Side-chain changes in an antibody Fv modelled against an IS200-like transposase domain

A tyrosine on a helix, flanked by acidic residues, marked the site studied on the transposase IS200-like domain-containing protein from unclassified Methanosarcinales. All structures and binding effects were model predictions, and experiments might show otherwise.

Target sequence: MEAKTTRSSVFHTNYHIVFCPMYRRKVFKDDIAEYLEQFFKKQVEKKGWMLIAIEVRPDHIHLFIEGIPPITRLSDVVKYLKGTSGLSLFRVFPKLRRQFRKGRIWSRNYYVGTAGEVSSETIKRYIERV

Starting Fv: VH: QVQLVQSGSELKKPGASVRISCKASGYDFTDHNINWVRQAPGQGLEWMGWIDPDTGKPTYAQAFTGRFVFSLDTSVNTAYLQINSLEAGDTAVYYCARDFEGLKPVLLYWGQGTLVTVSS VL: QSALTQPPSASGSPGQSVTISCTGTSSDIERGAYFSWYQQHPGSAPKLIIYEDSLRRSGVPDRFSGSKSGNTASLTVSGLQAEDEADYYCSSETSSKKVVFGGGTKLTVL

The two are predicted to dock like this:
Amino acid sequence: MEAKTTRSSVFHTNYHIVFCPMYRRKVFKDDIAEYLEQFFKKQVEKKGWMLIAIEVRPDHIHLFIEGIPPITRLSDVVKYLKGTSGLSLFRVFPKLRRQFRKGRIWSRNYYVGTAGEVSSETIKRYIERV
Amino acid sequence: QVQLVQSGSELKKPGASVRISCKASGYDFTDHNINWVRQAPGQGLEWMGWIDPDTGKPTYAQAFTGRFVFSLDTSVNTAYLQINSLEAGDTAVYYCARDFEGLKPVLLYWGQGTLVTVSS
Amino acid sequence: QSALTQPPSASGSPGQSVTISCTGTSSDIERGAYFSWYQQHPGSAPKLIIYEDSLRRSGVPDRFSGSKSGNTASLTVSGLQAEDEADYYCSSETSSKKVVFGGGTKLTVL
């Protein structure tokens, strides 16, 4: 259901976003997982959006975000989250460059859907293609 | 899980030396600096410096560029703080702490502390 | 004379909010430097609670928050509870790329 914009309208769509690192490297453990969870929470809040949940697995992450205005392109949301996190990860964990020699942590692909309408099998197929 | 376990308390006389150990586990020892922090009784935290286990190179805070020596034994994942020519003013709790790799000064994990008492 | 200045004490009643400041000198703390905050209970090692000005360490209650304006970092503890009574230290990197702690703030819960 599309949220309608009024002067006091509220945006209720919960988006499920999934990223994988290049080559599906299993790098998001321990300190890196700790950092990513807090970093994405802060970046989503900076935009006025709401991070409903985040799950960090060693080779992918799940973000569940509400409050994105309908006029906002989801590709721009993904670009923002990948771009800011990629720069920050290399700054905080310089040794990651050993595993990402071309200077890019995130694969170019991503998954976005509305939460509750997406099968776990669809998400699994996306992750496996990376 | 990451742990930093320090050696037990020490009672020393002025002029003696002491060596405090800090054994790390639960991560790749060469990936993170080991920092040393002093806290005299009733006082605040003082950063003493760090040692880079990848290069073995210590960096000392200005106040600690003399009698204080950082070292490592990477074969047993252990950092050491040696204090030479102990003075009564060296009485303190000494902590080791591990940082994030590139975030300084962010001390994510701490040892339990080692009390050194210098008394005549 | 630390490069980071904190008030020596702060207090509040249960349920209230308290803010502890930490100001870096412009000569020792570069513009844009990151701040971290540590909590220390008596007899215990310090514990990291806030880093990169506002990122909360996992397991730290969300009533702890950090912010920064200029060279002044702030730690706010809302919904104050008895267990929040502790010493609080800020920390940052100096212009010479070394670490400094503030002098500490003793927070008393009345």
């Amino acid at each position: 259901m599309e949220a309608k914009t009024t002067r006091s309208s509220v945006f209720h769509t919960n988006y499920h976003i999934v990223f994988c690192p290049m080559y599906r490297r299993k790098v998001f453990k321990d300190d890196i997982a700790e950092y990513l969870e807090q970093f994405f929470k802060k970046q989503v809040e900076k935009k006025g959006w709401m991070l409903i949940a985040i799950e960090v697995r060693p080779d992918h992450i799940h973000l569940f975000i509400e409050g994105i205005p309908p006029i906002t392109r989801l590709s721009d949301v993904v670009k923002y989250l990948k771009g800011t996190s990629g720069l920050s990860l290399f700054r905080v964990f310089p040794k990651l460059r050993r595993q990402f020699r071309k200077g890019r942590i995130w694969s170019r692909n991503y998954y976005v859907g509305t939460a509750g309408e997406v099968s776990s099998e669809t998400i699994k197929r996306y992750i496996e293609r990376v | 899980q990451v742990q930093l376990v320090q050696s037990g308390s020490e009672l020393k006389k002025p002029g003696a030396s002491v060596r405090i150990s800090c054994k790390a586990s639960g991560y790749d020892f060469t990936d993170h600096n080991i920092n040393w922090v002093r806290q005299a009784p009733g006082q605040g935290l003082e950063w003493m410096g760090w040692i880079d286990p990848d290069t073995g190179k210590p960096t000392y805070a200005q106040a600690f560029t003399g009698r204080f020596v950082f070292s490592l034994d990477t074969s047993v994942n252990t950092a050491y703080l040696q204090i030479n020519s102990l003075e009564a003013g060296d009485t303190a709790v000494y902590y080791c702490a591990r940082d994030f790799e590139g975030l300084k000064p962010v001390l994510l994990y701490w040892g339990q502390g080692t009390l050194v008492t210098v008394s005549s | 004379q630390s490069a980071l200045t904190q008030p020596p004490s702060a207090s509040g009643s249960p349920g209230q909010s308290v803010t502890i400041s930490c100001t870096g000198t412009s000569s020792d703390i570069e513009r844009g430097a990151y701040f971290s905050w540590y909590q220390q209970h008596p007899g215990s090692a310090p514990k990291l609670i806030i880093y990169e000005d506002s990122l909360r360490r996992s397991g730290v209650p969300d009533r702890f928050s950090g912010s920064k304006s200029g060279n002044t970092a702030s730690l706010t503890v809302s919904g104050l509870q008895a267990e929040d009574e502790a010493d609080y230290y800020c920390s940052s990197e100096t212009s010479s790329k070394k670490v400094v702690f503030g002098g500490g703030t003793k927070l008393t819960v009345l």

That tyrosine, Tyr35, lay near Asp31, Glu34, Gln38 and Lys42, with the helical Arg91 and Val92 and the loop residue Phe93 nearby. Numbering is sequential along each chain. Binder residues are labelled heavy-chain or light-chain; unlabelled residues belong to the target. Each round was compared with the template, the best design up to that point.

With heavy-chain p.Glu101Asp and light-chain p.Tyr34Phe and p.Leu55Glu in place, the binder was predicted to bind far worse in round 1. Heavy-chain Glu101, in CDR-H3, had rested against Phe93, Pro94 and Lys95, light-chain Tyr34 against Arg91, and light-chain Leu55, in CDR-L2, against Tyr35, Gln38 and Lys42. The variant could not be placed reliably. A carboxylate may suit the leucine's niche poorly, although no swap was isolated.

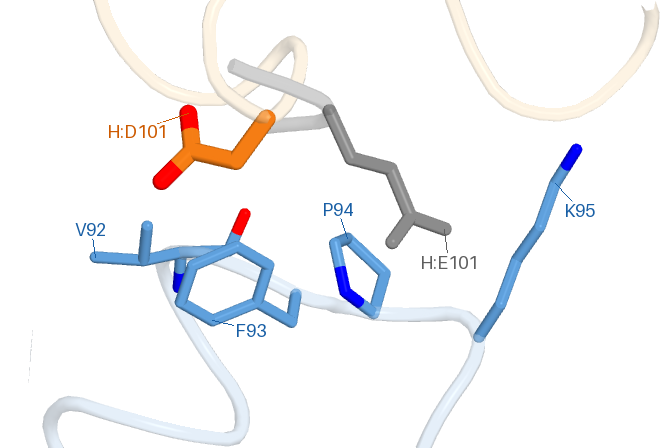
Heavy-chain p.Glu101Asp laid onto the earlier pose near Phe93, Pro94 and Lys95, with the old side chain gray, the new one orange and target residues blue. Each close-up shows one of several predicted models, with close polar atoms joined by dashes; only those that persist from model to model count as bonds in the text.

When the binder took on heavy-chain p.Asp52Asn and light-chain p.Lys98Gln in round 2, its predicted engagement was roughly preserved. Neither position, in CDR-H2 and CDR-L3 respectively, held a steady target contact before or after, which probably explains the tolerance. A backbone hydrogen bond from heavy-chain Thr30 to Lys95 disappeared without evident cost. The template was kept.

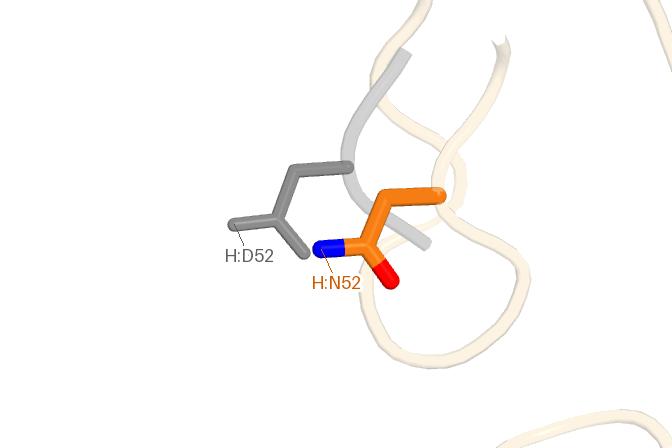
Heavy-chain p.Asp52Asn, with no target residue close enough to be drawn.

Modelled engagement by round 3's heavy-chain p.Phe100Asp and p.Gly102Gln variant waned sharply. The phenylalanine had lain against Asp31 and Phe93, and the glycine had shared a backbone hydrogen bond with Val92. No dependable pose emerged. An aspartate could repel Asp31, while a glutamine could crowd the close backbone approach.

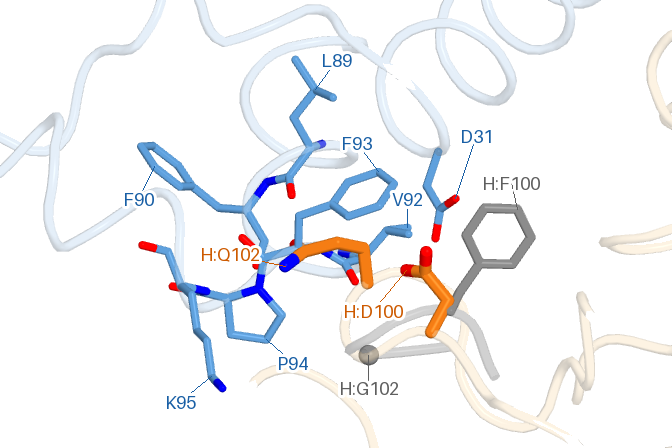
Heavy-chain p.Phe100Asp and p.Gly102Gln laid onto the earlier pose near Asp31, Val92 and Phe93.

With heavy-chain p.Thr30Lys and light-chain p.Leu55Val, round 4 gave much weaker predicted binding and an uncertain pose. The new lysine may have repelled Lys95, the threonine's former backbone partner. Valine kept the leucine's hydrophobic character but was perhaps too short to span Tyr35, Gln38 and Lys42.

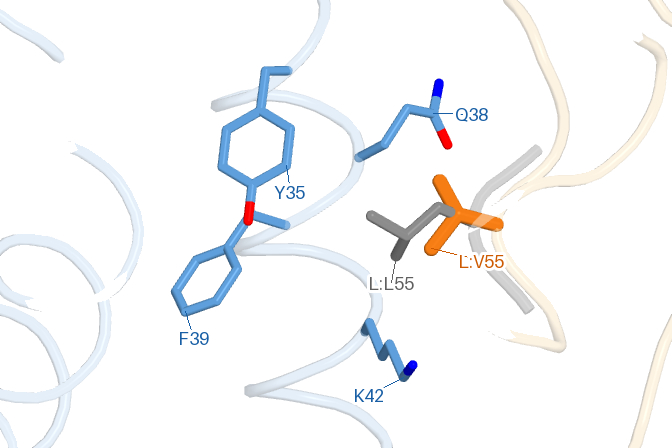
Light-chain p.Leu55Val beside Tyr35, Gln38 and Lys42.

Taking on light-chain p.Ser54Gly and p.Arg56Tyr in round 5 severely impaired predicted engagement. The serine had only grazed Lys42, and the arginine had sat near the like-charged Lys41. Those contacts did not explain why the variant lacked a convincing pose; the swaps may have disturbed the shape of CDR-L2.

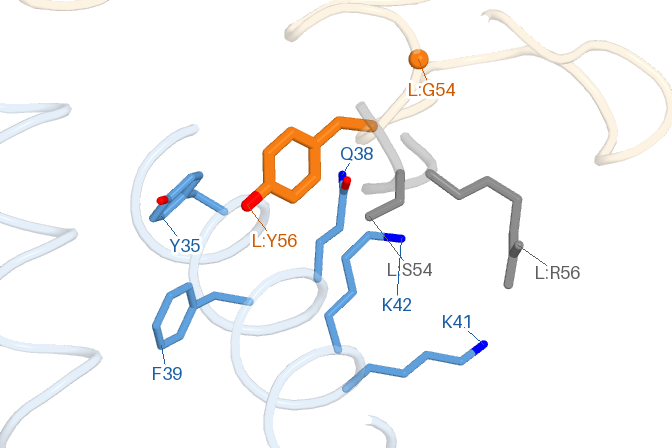
Light-chain p.Ser54Gly and p.Arg56Tyr near Gln38, Lys41 and Lys42.

Computed engagement by the light-chain p.Tyr34Gln and p.Leu55Glu variant fell steeply in round 6, and its placement was unresolved. The aromatic ring against Arg91 and the leucine against Tyr35 had both given way to polar side chains, so lost nonpolar contact at either position could have been responsible.

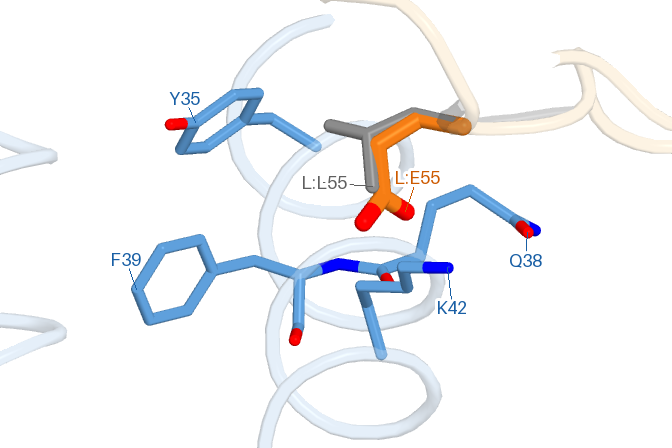
Light-chain p.Leu55Glu laid onto the earlier pose beside Tyr35, Gln38 and Lys42.

With light-chain p.Tyr51Lys, p.Leu55Phe and p.Arg56Lys in place, round 7's binder was expected to bind far worse. The framework tyrosine had hydrogen-bonded to Glu34 and leaned on Tyr35. No trustworthy pose was found. Lysine lacked that ring, and phenylalanine may have been too bulky for the leucine's niche; the arginine-to-lysine swap preserved the charge near Lys41.

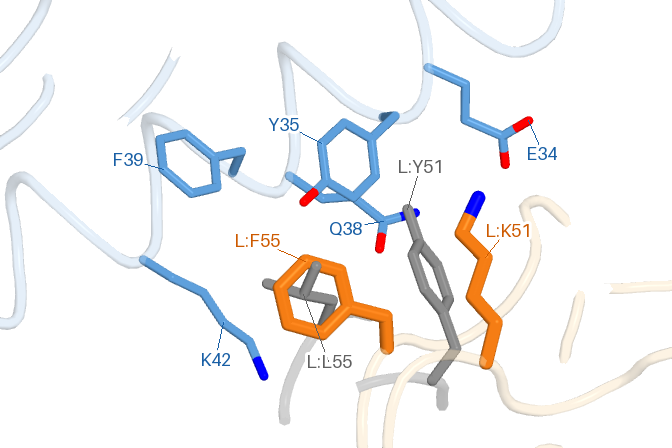
Light-chain p.Tyr51Lys and p.Leu55Phe near Glu34, Tyr35 and Gln38.

When the binder took on heavy-chain p.Tyr109Arg and light-chain p.Tyr34Arg and p.Ser58Tyr in round 8, predicted engagement was enhanced, and this became the template. Heavy-chain Arg109 turned a marginal contact with Asp31 into a salt bridge. Light-chain Tyr58 kept the backbone hydrogen bond to Glu34 and replaced the serine's other bond with ring contact. Light-chain Arg34 sat near Arg91, a like-charge pairing that offered no obvious benefit.

Elsewhere, light-chain Arg57 and Asp62 gained salt bridges to Glu34 and Lys41 respectively, while light-chain Tyr51 lost its bond to Glu34 and light-chain Glu52 left Tyr35. No single swap could be credited.

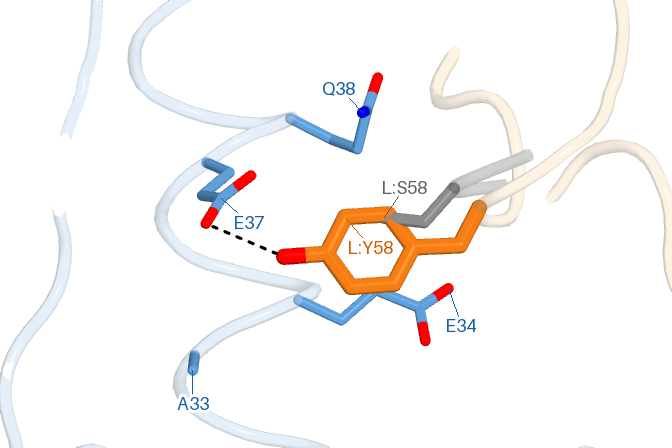
Light-chain p.Ser58Tyr near Glu34, Glu37 and Gln38.

Modelled engagement by the light-chain p.Arg57Lys variant waned greatly in round 9, leaving no credible pose. The arginine had formed a salt bridge with Glu34. Because lysine retained the charge, the loss suggested a need for arginine's reach or its broad, hydrogen-bonding guanidinium group.

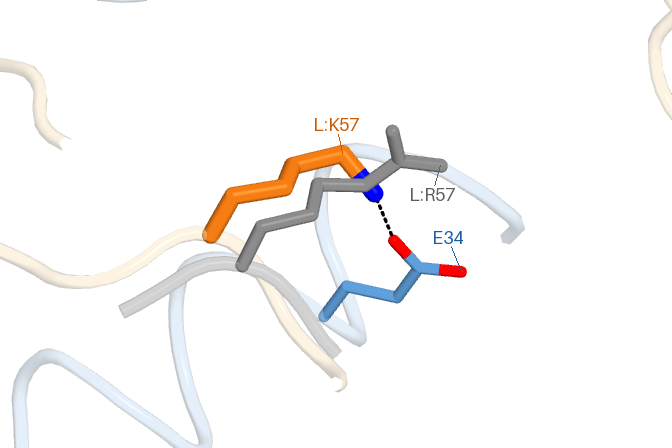
Light-chain p.Arg57Lys beside Glu34.

With heavy-chain p.Arg109Tyr in place, round 10's binder was predicted to bind better and became the template. The reversion surrendered the salt bridge to Asp31 for a glancing contact, so contacts did not explain the gain. Tyrosine may have supported CDR-H3 better, and round 8's improvement probably arose from its light-chain swaps.

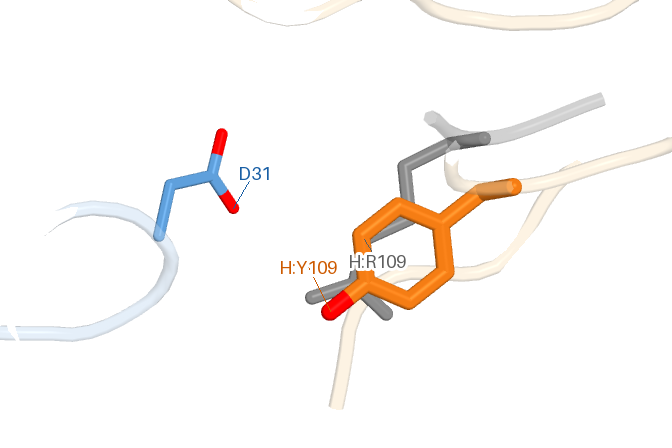
Heavy-chain p.Arg109Tyr near Asp31.

Taking on light-chain p.Arg57Lys in round 11, now on the newer template, strongly impaired computed engagement. The arginine had both lain along Glu34 and paired with its charge, whereas lysine scarcely reached it. Light-chain Tyr58 also lost its hydrogen bond and close contact with Glu37, suggesting that the arginine helped seat this stretch of CDR-L2.

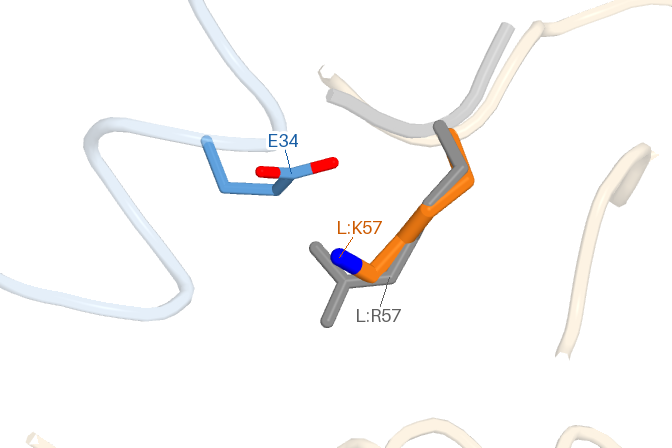
Light-chain p.Arg57Lys next to Glu34.

Predicted engagement by round 12's heavy-chain p.His32Val variant dropped sharply. The CDR-H1 histidine had merely brushed Asp31, and valine made no lasting contact. However, heavy-chain Glu101 left Pro94 and Lys95, gaining a backbone hydrogen bond to Asp31 but bringing the two negative charges together, while heavy-chain Phe100 reached Tyr35. The histidine may therefore have acted indirectly, by positioning CDR-H3.

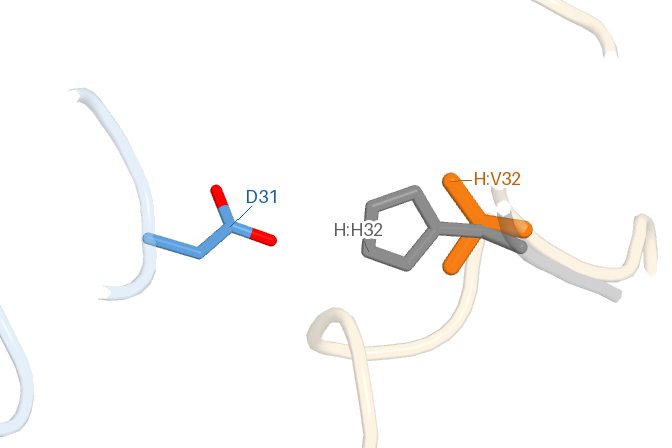
Heavy-chain p.His32Val near Asp31.

With light-chain p.Glu52Gln and p.Arg56Leu, round 13 gave far poorer expected binding and no settled pose. The glutamate had formed a salt bridge with Arg91, which neutral glutamine could not reproduce. The arginine had only skimmed Gln38, but its replacement might also have affected the loop.

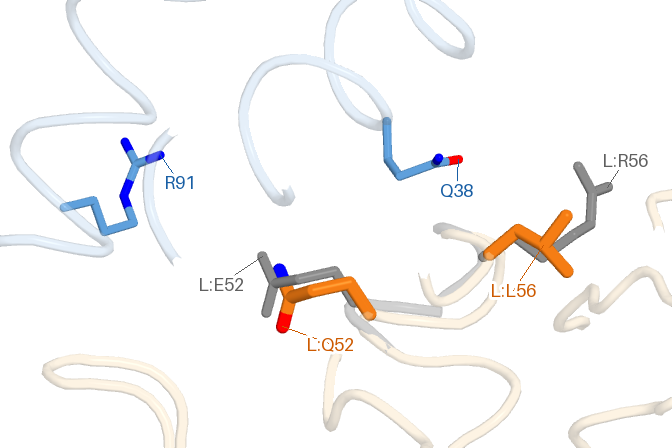
Light-chain p.Glu52Gln and p.Arg56Leu near Arg91 and Gln38.

When the binder took on light-chain p.Arg34Asp, p.Leu55Glu and p.Tyr58Ser in round 14, predicted engagement was greatly impaired and the pose was indeterminate. Aspartate offered a complementary charge to Arg91, yet the variant also gave up the leucine's contacts with Tyr35, Gln38 and Lys42 and the tyrosine's ring against Glu34 and Glu37. The leucine swap, shared with rounds 1 and 6, was a plausible but unproven cause.

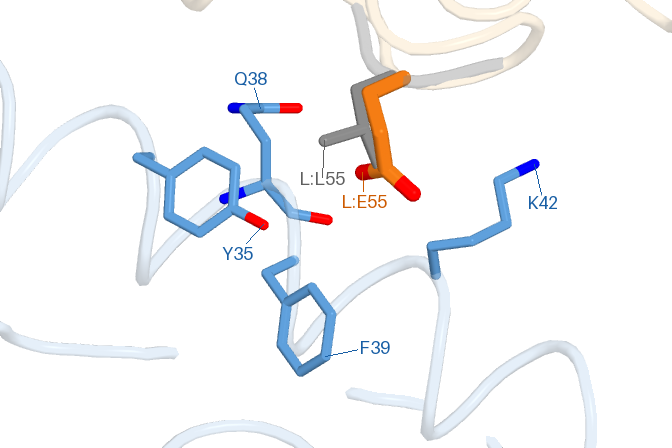
Light-chain p.Leu55Glu laid onto the earlier pose near Tyr35, Gln38 and Lys42.

Modelled engagement by round 15's heavy-chain p.Glu101Leu and light-chain p.Tyr58Ser variant intensified, making it the template. Where the glutamate had contacted Phe93, Pro94 and Lys95, heavy-chain Leu101 nestled against Asp31, Ile32 and Phe93 and made a backbone hydrogen bond to Asp31. An uncharged side chain plausibly suited this hydrophobic patch beside an acid. Light-chain Ser58 gave up Glu37 but hydrogen-bonded to Glu34 and Gln38.

Heavy-chain Phe100 gained contact with Glu34 and Tyr35, and light-chain Tyr51 with Gln38. Heavy-chain Asp31 and Gly102 lost their links to Lys95 and Val92 respectively, and light-chain Arg57 no longer lay along Glu34. The contributions of the two swaps were not separated.

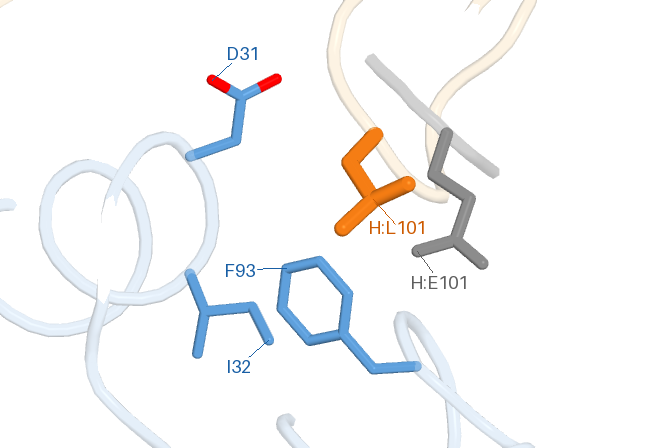
Heavy-chain p.Glu101Leu, with the old binder laid onto the new pose, beside Asp31, Ile32 and Phe93.

This design was the best overall, predicted to bind far better than the start, with a moderately confident interface. After the reversions, it differed from the start only by heavy-chain p.Glu101Leu and light-chain p.Tyr34Arg.

Final Fv: VH: QVQLVQSGSELKKPGASVRISCKASGYDFTDHNINWVRQAPGQGLEWMGWIDPDTGKPTYAQAFTGRFVFSLDTSVNTAYLQINSLEAGDTAVYYCARDFLGLKPVLLYWGQGTLVTVSS VL: QSALTQPPSASGSPGQSVTISCTGTSSDIERGARFSWYQQHPGSAPKLIIYEDSLRRSGVPDRFSGSKSGNTASLTVSGLQAEDEADYYCSSETSSKKVVFGGGTKLTVL

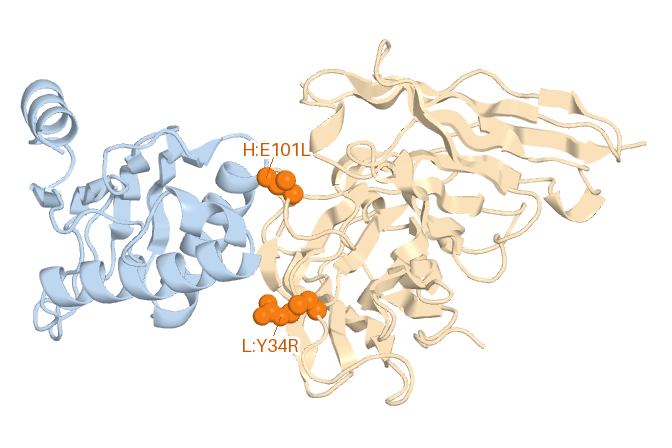
The final complex, with the target pale blue, the binder pale orange and side chains that differ from the start as orange spheres.

Taken together, the predictions favored a hydrophobic CDR-H3, with heavy-chain Phe100 against Asp31, Glu34 and Tyr35, heavy-chain Leu101 against Ile32 and Phe93, and heavy-chain Leu103 against Val92. Opposite charges accompanied these contacts: heavy-chain Arg98 paired with Asp31 and light-chain Glu52 with Arg91. Along the helix, they favored light-chain Leu55 across Tyr35, Gln38 and Lys42, aromatic light-chain Tyr51 against Gln38, and a hydrogen-bonding residue such as light-chain Ser58 at Glu34. Light-chain Arg34 featured in every improved design, although its contacts did not explain why.

Single swaps argued against lysine for light-chain Arg57, at least alongside light-chain Tyr58, valine for heavy-chain His32, and arginine for heavy-chain Tyr109 despite the added salt bridge. The predictions also discouraged placing acids near Asp31 or replacing light-chain Leu55 with a charged, smaller or bulkier residue, though neither change was tested in isolation.